Candidate Notes on an Antibody Fv Against the Rosebushvirus Minor Tail Protein

The target is the minor tail protein of Rosebushvirus, or possibly one domain of it. The binder covers a mostly stranded face. Phe32, Val57 and Trp58 offer greasy and aromatic surface there, Arg36 and Arg51 carry positive charge, and Asp27, Asp30 and Asp55 carry negative charge. Helical residues, including Ala118 and His126, border one side.

Every structure and every outcome below was computed; nothing here was measured at the bench.

Target sequence: MATTTTTTTTTTTTGWICQQPGHWTNDTGDHFASTRRVREGIIHSSEWMWRTTYDGVWLTNANTLADAKAAVALASDLEACRAKVQAELDHLVETGPDVPGAAALVANLRAALNGDDATLRSHAVHL

Starting design, an antibody Fv with chains VH and VL: VH: EVQLVESGGGLVQPGGSLRLSCAASGFTYSDPFMHWVRQSPGKGLEWVARINLTSGRTRYADSVKGRFTISADTSKNTAYLQMNSLRAEDTAIYYCSRNGYDPGVFLAYWGQGTLVTVSS VL: DIQMTQSPILLSASVGDRVTITCRASQDIFEQLAWYQQRTNGSPRLLIYSASNLQSGVPSRFSGSRSGTDFTLTISSLQPEDEADYYCQQNLIYPRTFGAGTKVEIK

Residues are numbered sequentially along each chain, not by an antibody scheme. At the start, VH Phe33 lay against target Phe32 and Asp55, VH Arg57 formed a salt bridge with target Asp27, and VL Phe30 rested on target Trp58 and His126. This was the first working design.

1. The first candidate paired VH T58I, in CDR-H2, with VH G104R, in CDR-H3. It was less likely to bind, by the model, and the working design stayed. Thr58 had no steady contact with the target, while Gly104 only grazed target Arg51. The variant's placement was too uncertain to read new contacts. Possibly, Arg104 brought unwelcome positive charge near Arg51.

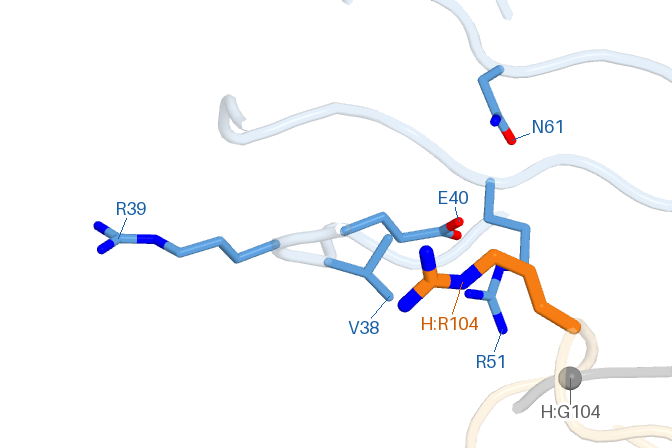
VH G104R laid onto the earlier design's pose, with the old side chain gray, the new one orange, and target residues including Arg51 and Glu40 blue. Each close-up shows one of several predicted models, with close polar atoms joined by dashes; only those that persist from model to model count as bonds in the text.

2. The next candidate joined VH Y101K, in CDR-H3, to VL F30Y, in CDR-L1. The calculation disfavored it, and it was set aside. Tyr101 had lain against target Arg36 and hydrogen-bonded to target Gln20; Phe30 had covered target Trp58 and His126. No reliable pose came back for the pair. Lysine's positive charge near Arg36 may have hurt, though the Phe30 edit could also have contributed.

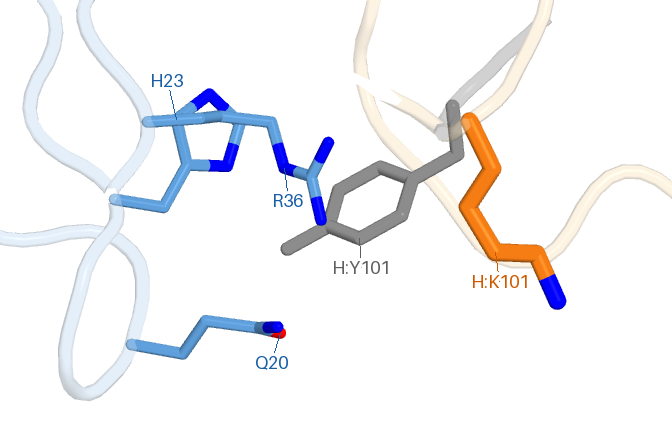
VH Y101K laid onto the earlier design's pose, with target Gln20, His23 and Arg36.

3. This candidate combined VH R57L, in CDR-H2, with VH G104A, in CDR-H3. Predicted affinity fell, so the working design was kept. Arg57 had bridged to target Asp27 and hydrogen-bonded to the backbone of target Gly29, whereas Gly104 made only slight contact with Arg51. The new pose was unclear, but leucine cannot replace arginine's charge, a likely part of the loss.

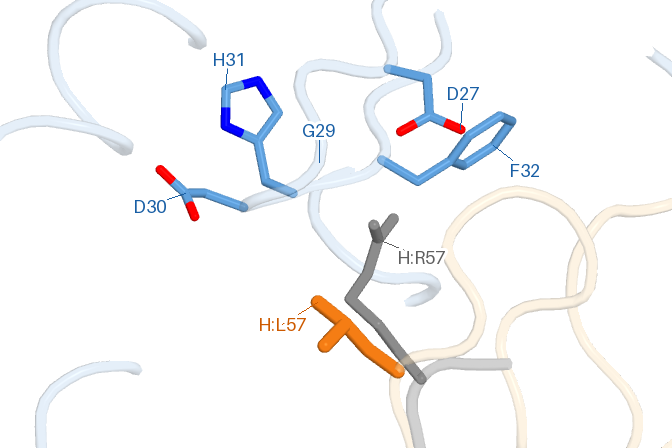
VH R57L laid onto the earlier design's pose, with target residues including Asp27, Gly29 and His31.

4. Two neighboring CDR-H3 edits came together here: VH P103D/G104R. The modelled interface improved, and both edits were carried forward. Asp103 kept the backbone hydrogen bond to target Arg51. Arg104 hydrogen-bonded to target Gln19 and lay along Phe32, contacts glycine had lacked. The pose shifted: VH Arg50 gained a salt bridge with target Asp55, while VH Arg57 lost its bridge to Asp27. Arginine's longer, polar side chain may have helped by reaching Gln19.

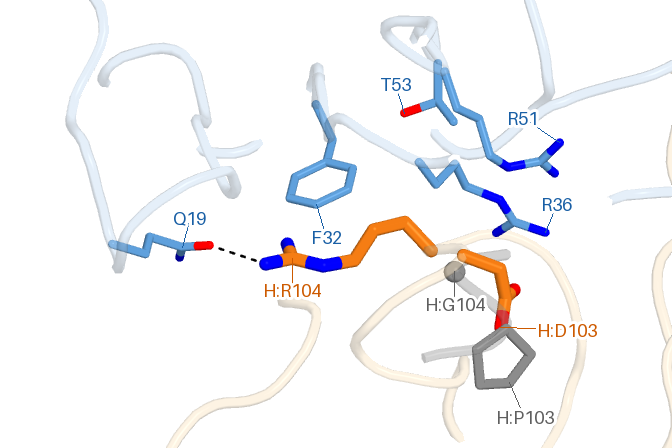
VH P103D/G104R, with the old binder laid onto the new pose and target residues including Gln19, Phe32 and Arg51.

5. VH S55D, in CDR-H2, was tried alongside VH Y101R, in CDR-H3. Predicted affinity fell by a large margin, and neither edit was kept. Ser55 had hydrogen-bonded to target Asp30, and Tyr101 had rested on target Gln20 and His23. The variant's pose could not be trusted. An aspartate facing Asp30 would set like charges together, one plausible cause; the arginine edit may have added to the loss.

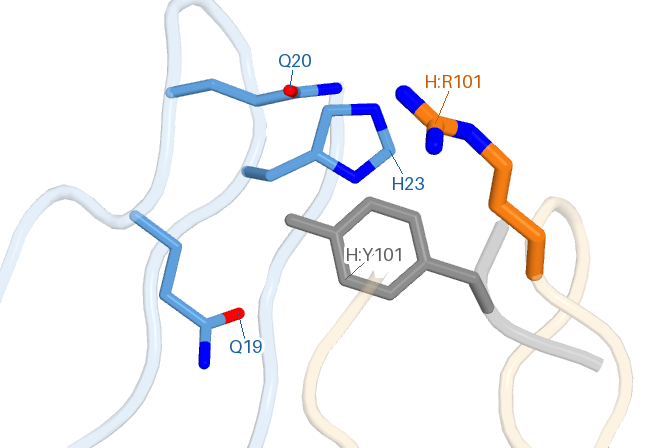
VH Y101R laid onto the earlier design's pose, with target Gln19, Gln20 and His23.

6. VH L53M, in CDR-H2, was paired with VL P95S, in CDR-L3. This candidate was far more likely to bind, by the model, and became the working design. Neither residue had a steady target contact before or after. Elsewhere, VH Pro32 regained contact with target Phe32, VH Asp102 hydrogen-bonded to target His23, and VL Asp28 reached target Asn108. These changes accompanied the gain, but the contacts do not show how the edits produced it.

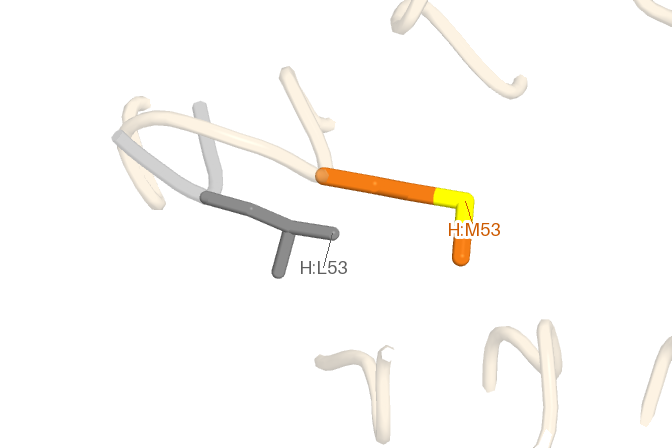
VH L53M, with no target residue close enough to be drawn.

7. The following candidate carried VH D31V, in CDR-H1, and VH N52T, in CDR-H2. It was strongly disfavored by the calculation, leaving the working design unchanged. Val31 settled against target Phe32, which Asp31 had only grazed. Thr52, however, lost Asn52's hydrogen bonds to Asp30 and to the backbone of Gly29, and the pose shifted. Losing those polar links may have outweighed the new greasy contact, though the two edits were not separated.

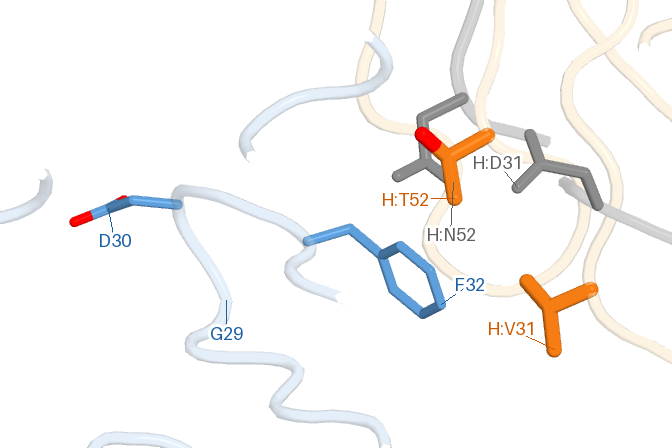
VH D31V/N52T, with target Gly29, Asp30 and Phe32.

8. VH R104W, in CDR-H3, was combined with VL I93G, in CDR-L3. The modelled interface improved, and the pair was carried forward. Arg104 had contacted target Gln19 and Phe32; Trp104 instead lay against His23 and Arg36. Gly93 gave up most of Ile93's contact with target Asp116 and Ala118. After a pose shift, VL Tyr94 hydrogen-bonded to target Asp55, while VH Asn52 lost its bonds to Gly29 and Asp30. Tryptophan's broad aromatic surface may have helped.

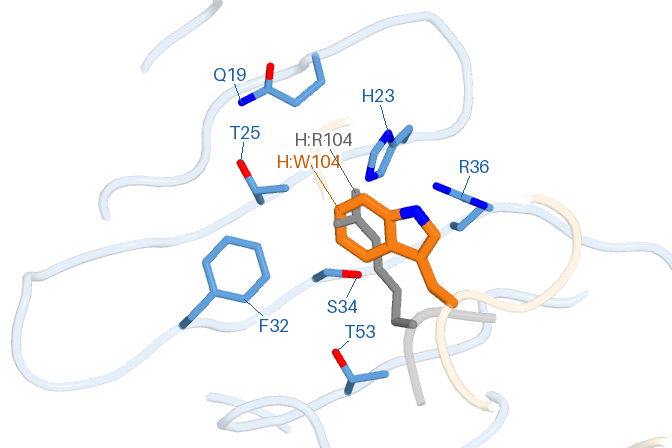
VH R104W, with target residues including His23, Phe32 and Arg36.

9. Two light-chain edits were tested together, VL S50R in CDR-L2 and VL G93R in CDR-L3. The candidate was far less likely to bind, by the model, and was dropped. Arg93 formed a salt bridge with target Asp116 and a hydrogen bond with Thr119, where glycine had made only light contact. Arg50, though, stood near target Arg51. That like-charge approach may have cost more than the new bridge returned.

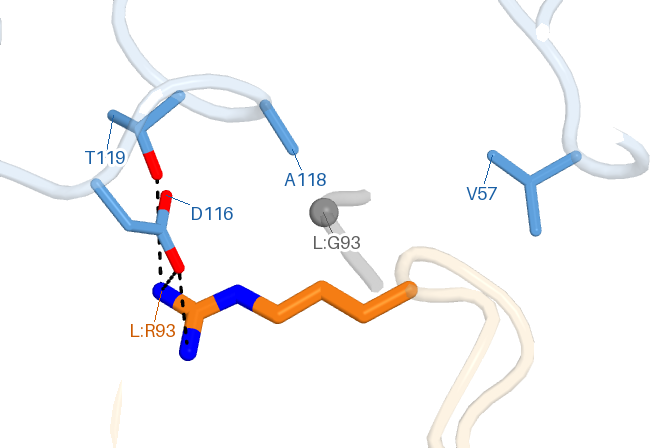
VL G93R, with target Val57, Asp116, Ala118 and Thr119.

10. VH D103R, in CDR-H3, came with VL G93P, in CDR-L3. Predicted affinity dropped sharply, and the working design stood. Asp103 had lain against target Arg51; Arg103 merely brushed it. Pro93 made no firmer contact than Gly93 had. Replacing an acid with a base beside Arg51 is a reasonable suspect, but the proline edit was not tested apart from it.

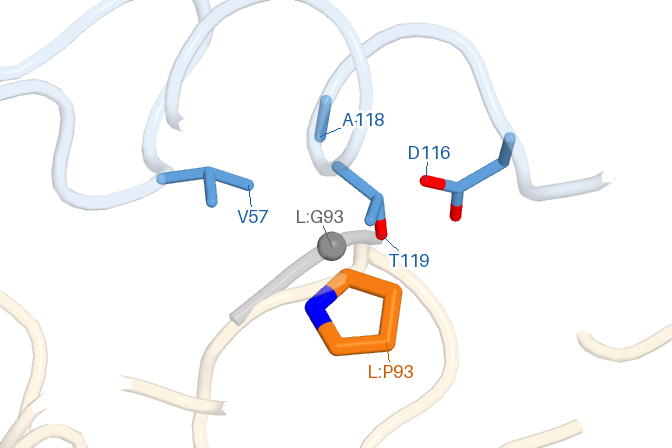
VL G93P, with target Val57, Asp116, Ala118 and Thr119.

11. This candidate held VH R50V, in CDR-H2, and VL Y94W, in CDR-L3. The calculation found essentially no change, so the working design was retained. Val50 lost Arg50's salt bridge with target Asp55. Trp94 kept Tyr94's contacts with Asp55, Val57, Asp116 and Ala118, and exchanged side-chain hydrogen bonds to Asp55 and Arg121 for one to Asp117. The retained aromatic surface may have helped offset the lost charge pair.

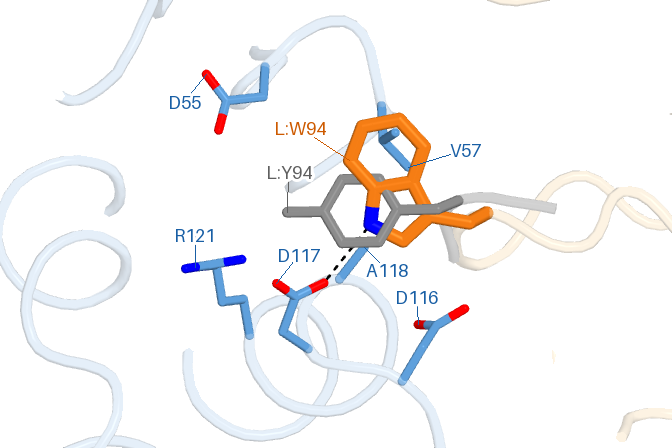
VL Y94W, with target residues including Asp55, Val57, Asp117 and Arg121.

12. VH Y101W/D103G placed two edits in CDR-H3. Predicted affinity was about level, and neither edit was adopted. Trp101 lay against target Arg36, while the backbone hydrogen bond Tyr101 had made there was gone. Gly103 reduced Asp103's contact with Arg51 to a graze, but VH Trp104 moved onto Arg51. That added aromatic contact may have balanced the loss.

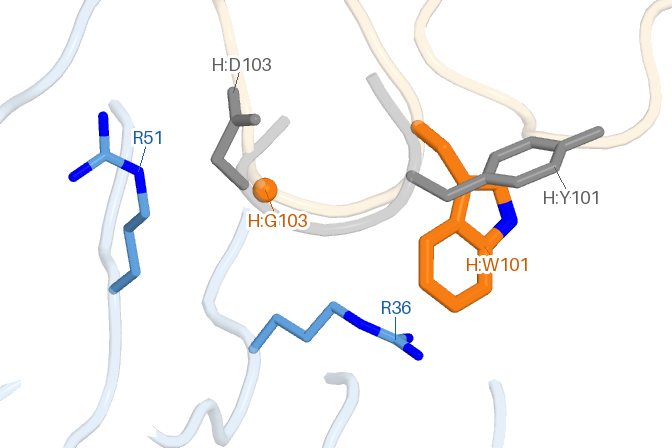
VH Y101W/D103G, with target Arg36 and Arg51.

13. VH Y101W returned, now with VL Y49F, a framework edit. The modelled interface neither improved nor deteriorated appreciably, and the working design remained. Residue 101 kept its backbone hydrogen bond to target Arg36, while residue 49 still only skimmed Arg51. Tyrosine and tryptophan are both aromatic, and the surviving bond belongs to the backbone, which fits the small effect.

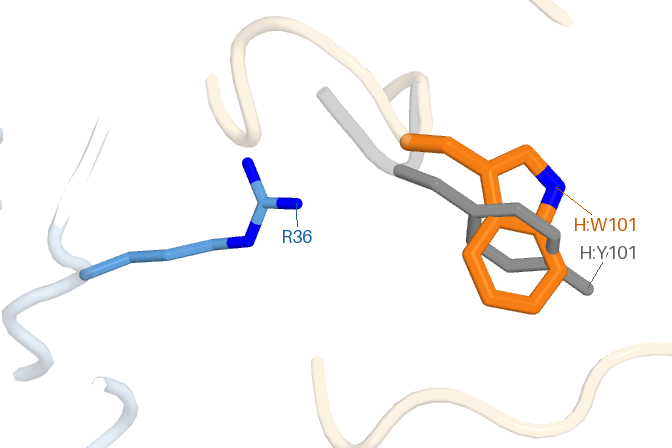
VH Y101W, with target Arg36.

14. VH S30A, in CDR-H1, was joined by VL N53L, in CDR-L2. By the model, binding was about as likely as before, and no edit was carried forward. Ser30 had only brushed target residues such as Gln19 and Phe32, and Ala30 had no steady contact. Leu53 rested on target Glu40, where Asn53 had touched lightly. Greasy contact with a charged residue may have offered little benefit.

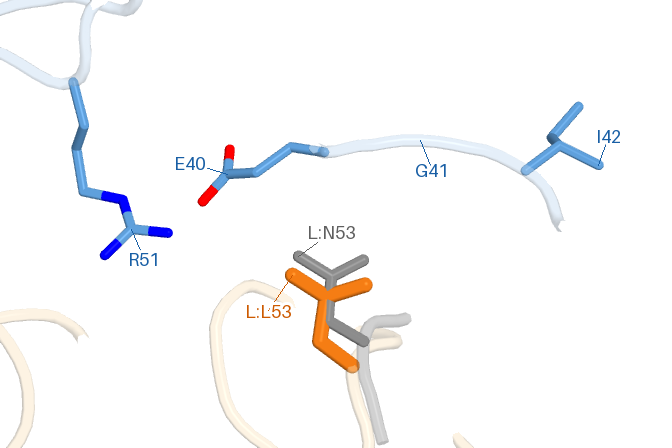
VL N53L, with target Glu40, Gly41, Ile42 and Arg51.

15. VH D103P, in CDR-H3, was tried with VL G93I, in CDR-L3. The calculation disfavored the pair heavily, and the working design was unchanged. Pro103 moved from target Arg51 to Thr53, and Ile93 contacted Asp116 and Ala118 more firmly than glycine. The pose shifted, and VH Trp104 left His23 for Arg51. Losing an acidic side chain beside Arg51 may have contributed, but the contacts do not settle the cause.

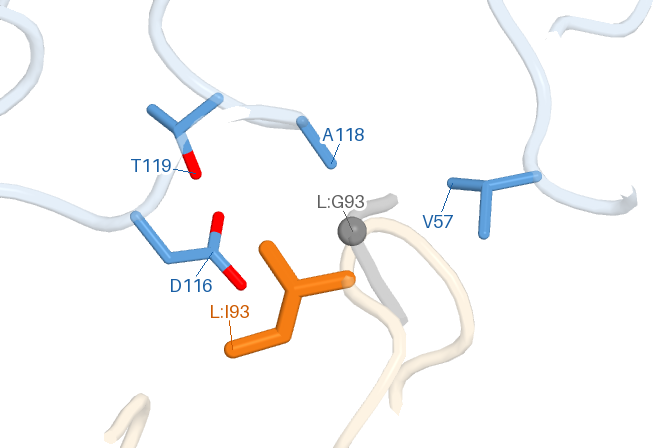
VL G93I, with target Val57, Asp116, Ala118 and Thr119.

16. Here VH P32L, in CDR-H1, accompanied VL Y94K, in CDR-L3. The candidate was far less likely to bind, by the model, and was rejected. Leu32 lost Pro32's contact with target Phe32. Lys94 kept its backbone hydrogen bond to Asp116, but not Tyr94's contacts with Asp55, Val57 and Ala118 or its hydrogen bonds to Asp55 and Arg121. Loss of the aromatic ring is a likely contributor.

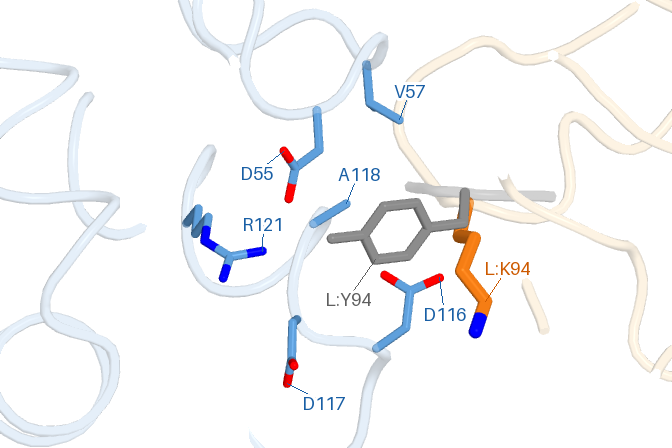
VL Y94K, with target residues including Asp55, Val57, Asp116 and Arg121.

17. VH P32Y, in CDR-H1, was paired with VH Y101L, in CDR-H3. Predicted affinity was essentially unchanged, and the working design stayed in place. Tyr32 had no steady contact with target Phe32, yet Leu101 preserved the backbone hydrogen bond to Arg36. VL Ser50 also gained a hydrogen bond to Arg51, while VH Trp104 lost contact with His23. The preserved backbone link may help explain why residue 101 tolerated a leucine.

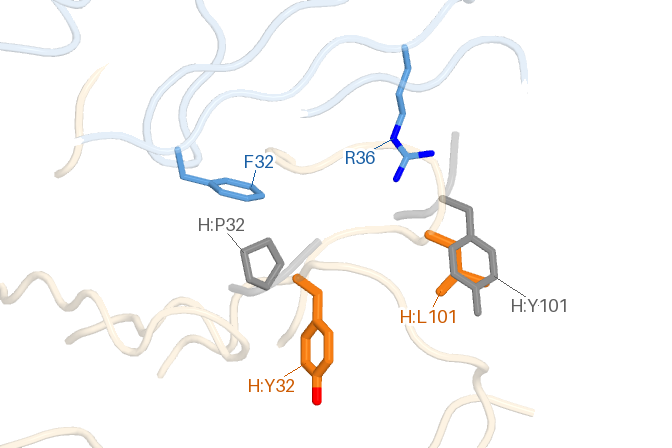
VH P32Y/Y101L, with target Phe32 and Arg36.

The overall best was the candidate that introduced VH R104W and VL I93G. Against the start it carried VH L53M/P103D/G104W and VL I93G/P95S, and it was predicted to bind far better.

Final design: VH: EVQLVESGGGLVQPGGSLRLSCAASGFTYSDPFMHWVRQSPGKGLEWVARINMTSGRTRYADSVKGRFTISADTSKNTAYLQMNSLRAEDTAIYYCSRNGYDDWVFLAYWGQGTLVTVSS VL: DIQMTQSPILLSASVGDRVTITCRASQDIFEQLAWYQQRTNGSPRLLIYSASNLQSGVPSRFSGSRSGTDFTLTISSLQPEDEADYYCQQNLGYSRTFGAGTKVEIK

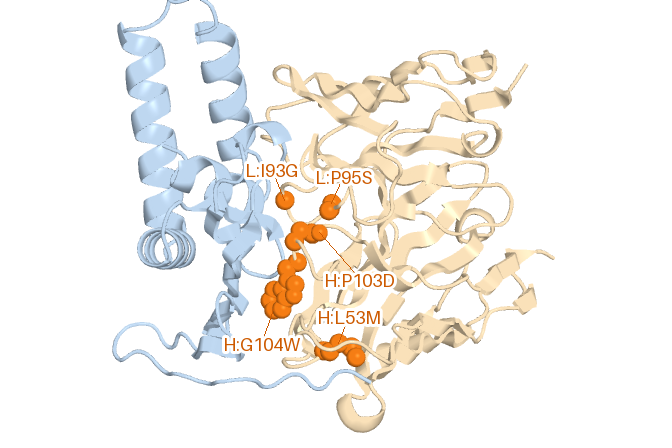
The whole final complex, with the target pale blue, the binder pale orange, and side chains that differ from the start shown as orange spheres.

For this target, the predictions favor an aromatic residue at VL 94, spanning Asp55, Val57, Asp116 and Ala118. Tyrosine served well and tryptophan held level, while lysine appeared in a large loss. VL Phe30 supplies another aromatic contact, on Trp58 and His126; its tyrosine edit was never isolated.

In CDR-H3, tryptophan at VH 104 belongs to the best design, resting on His23 and Arg36. Arginine there helped alongside Asp103, but not in the first candidate. VH 103 sits by Arg51, and aspartate is the favored choice so far. Glycine held level in one pairing, whereas arginine and proline appeared in large losses. VH 101 tolerated tryptophan and leucine, while lysine and arginine came with losses, so added positive charge near Arg36 looks risky.

In CDR-H2, Arg57 and Arg59 suit the acidic patch around Asp30 and Asp55. Arg50 also pairs with Asp55, but valine was tolerated there when VL 94 became tryptophan. An acid at VH 55, near Asp30, is best avoided, as is a base at VL 50, near Arg51. VH Asn52 can bond to Gly29 and Asp30, yet the best design lacks those bonds.

Glycine is favored at VL 93 in the final setting, though every replacement was tested with a second edit. VH Met53 and VL Ser95 arrived with a large predicted gain that their contacts leave unexplained. They are worth keeping, but they do not support a general rule.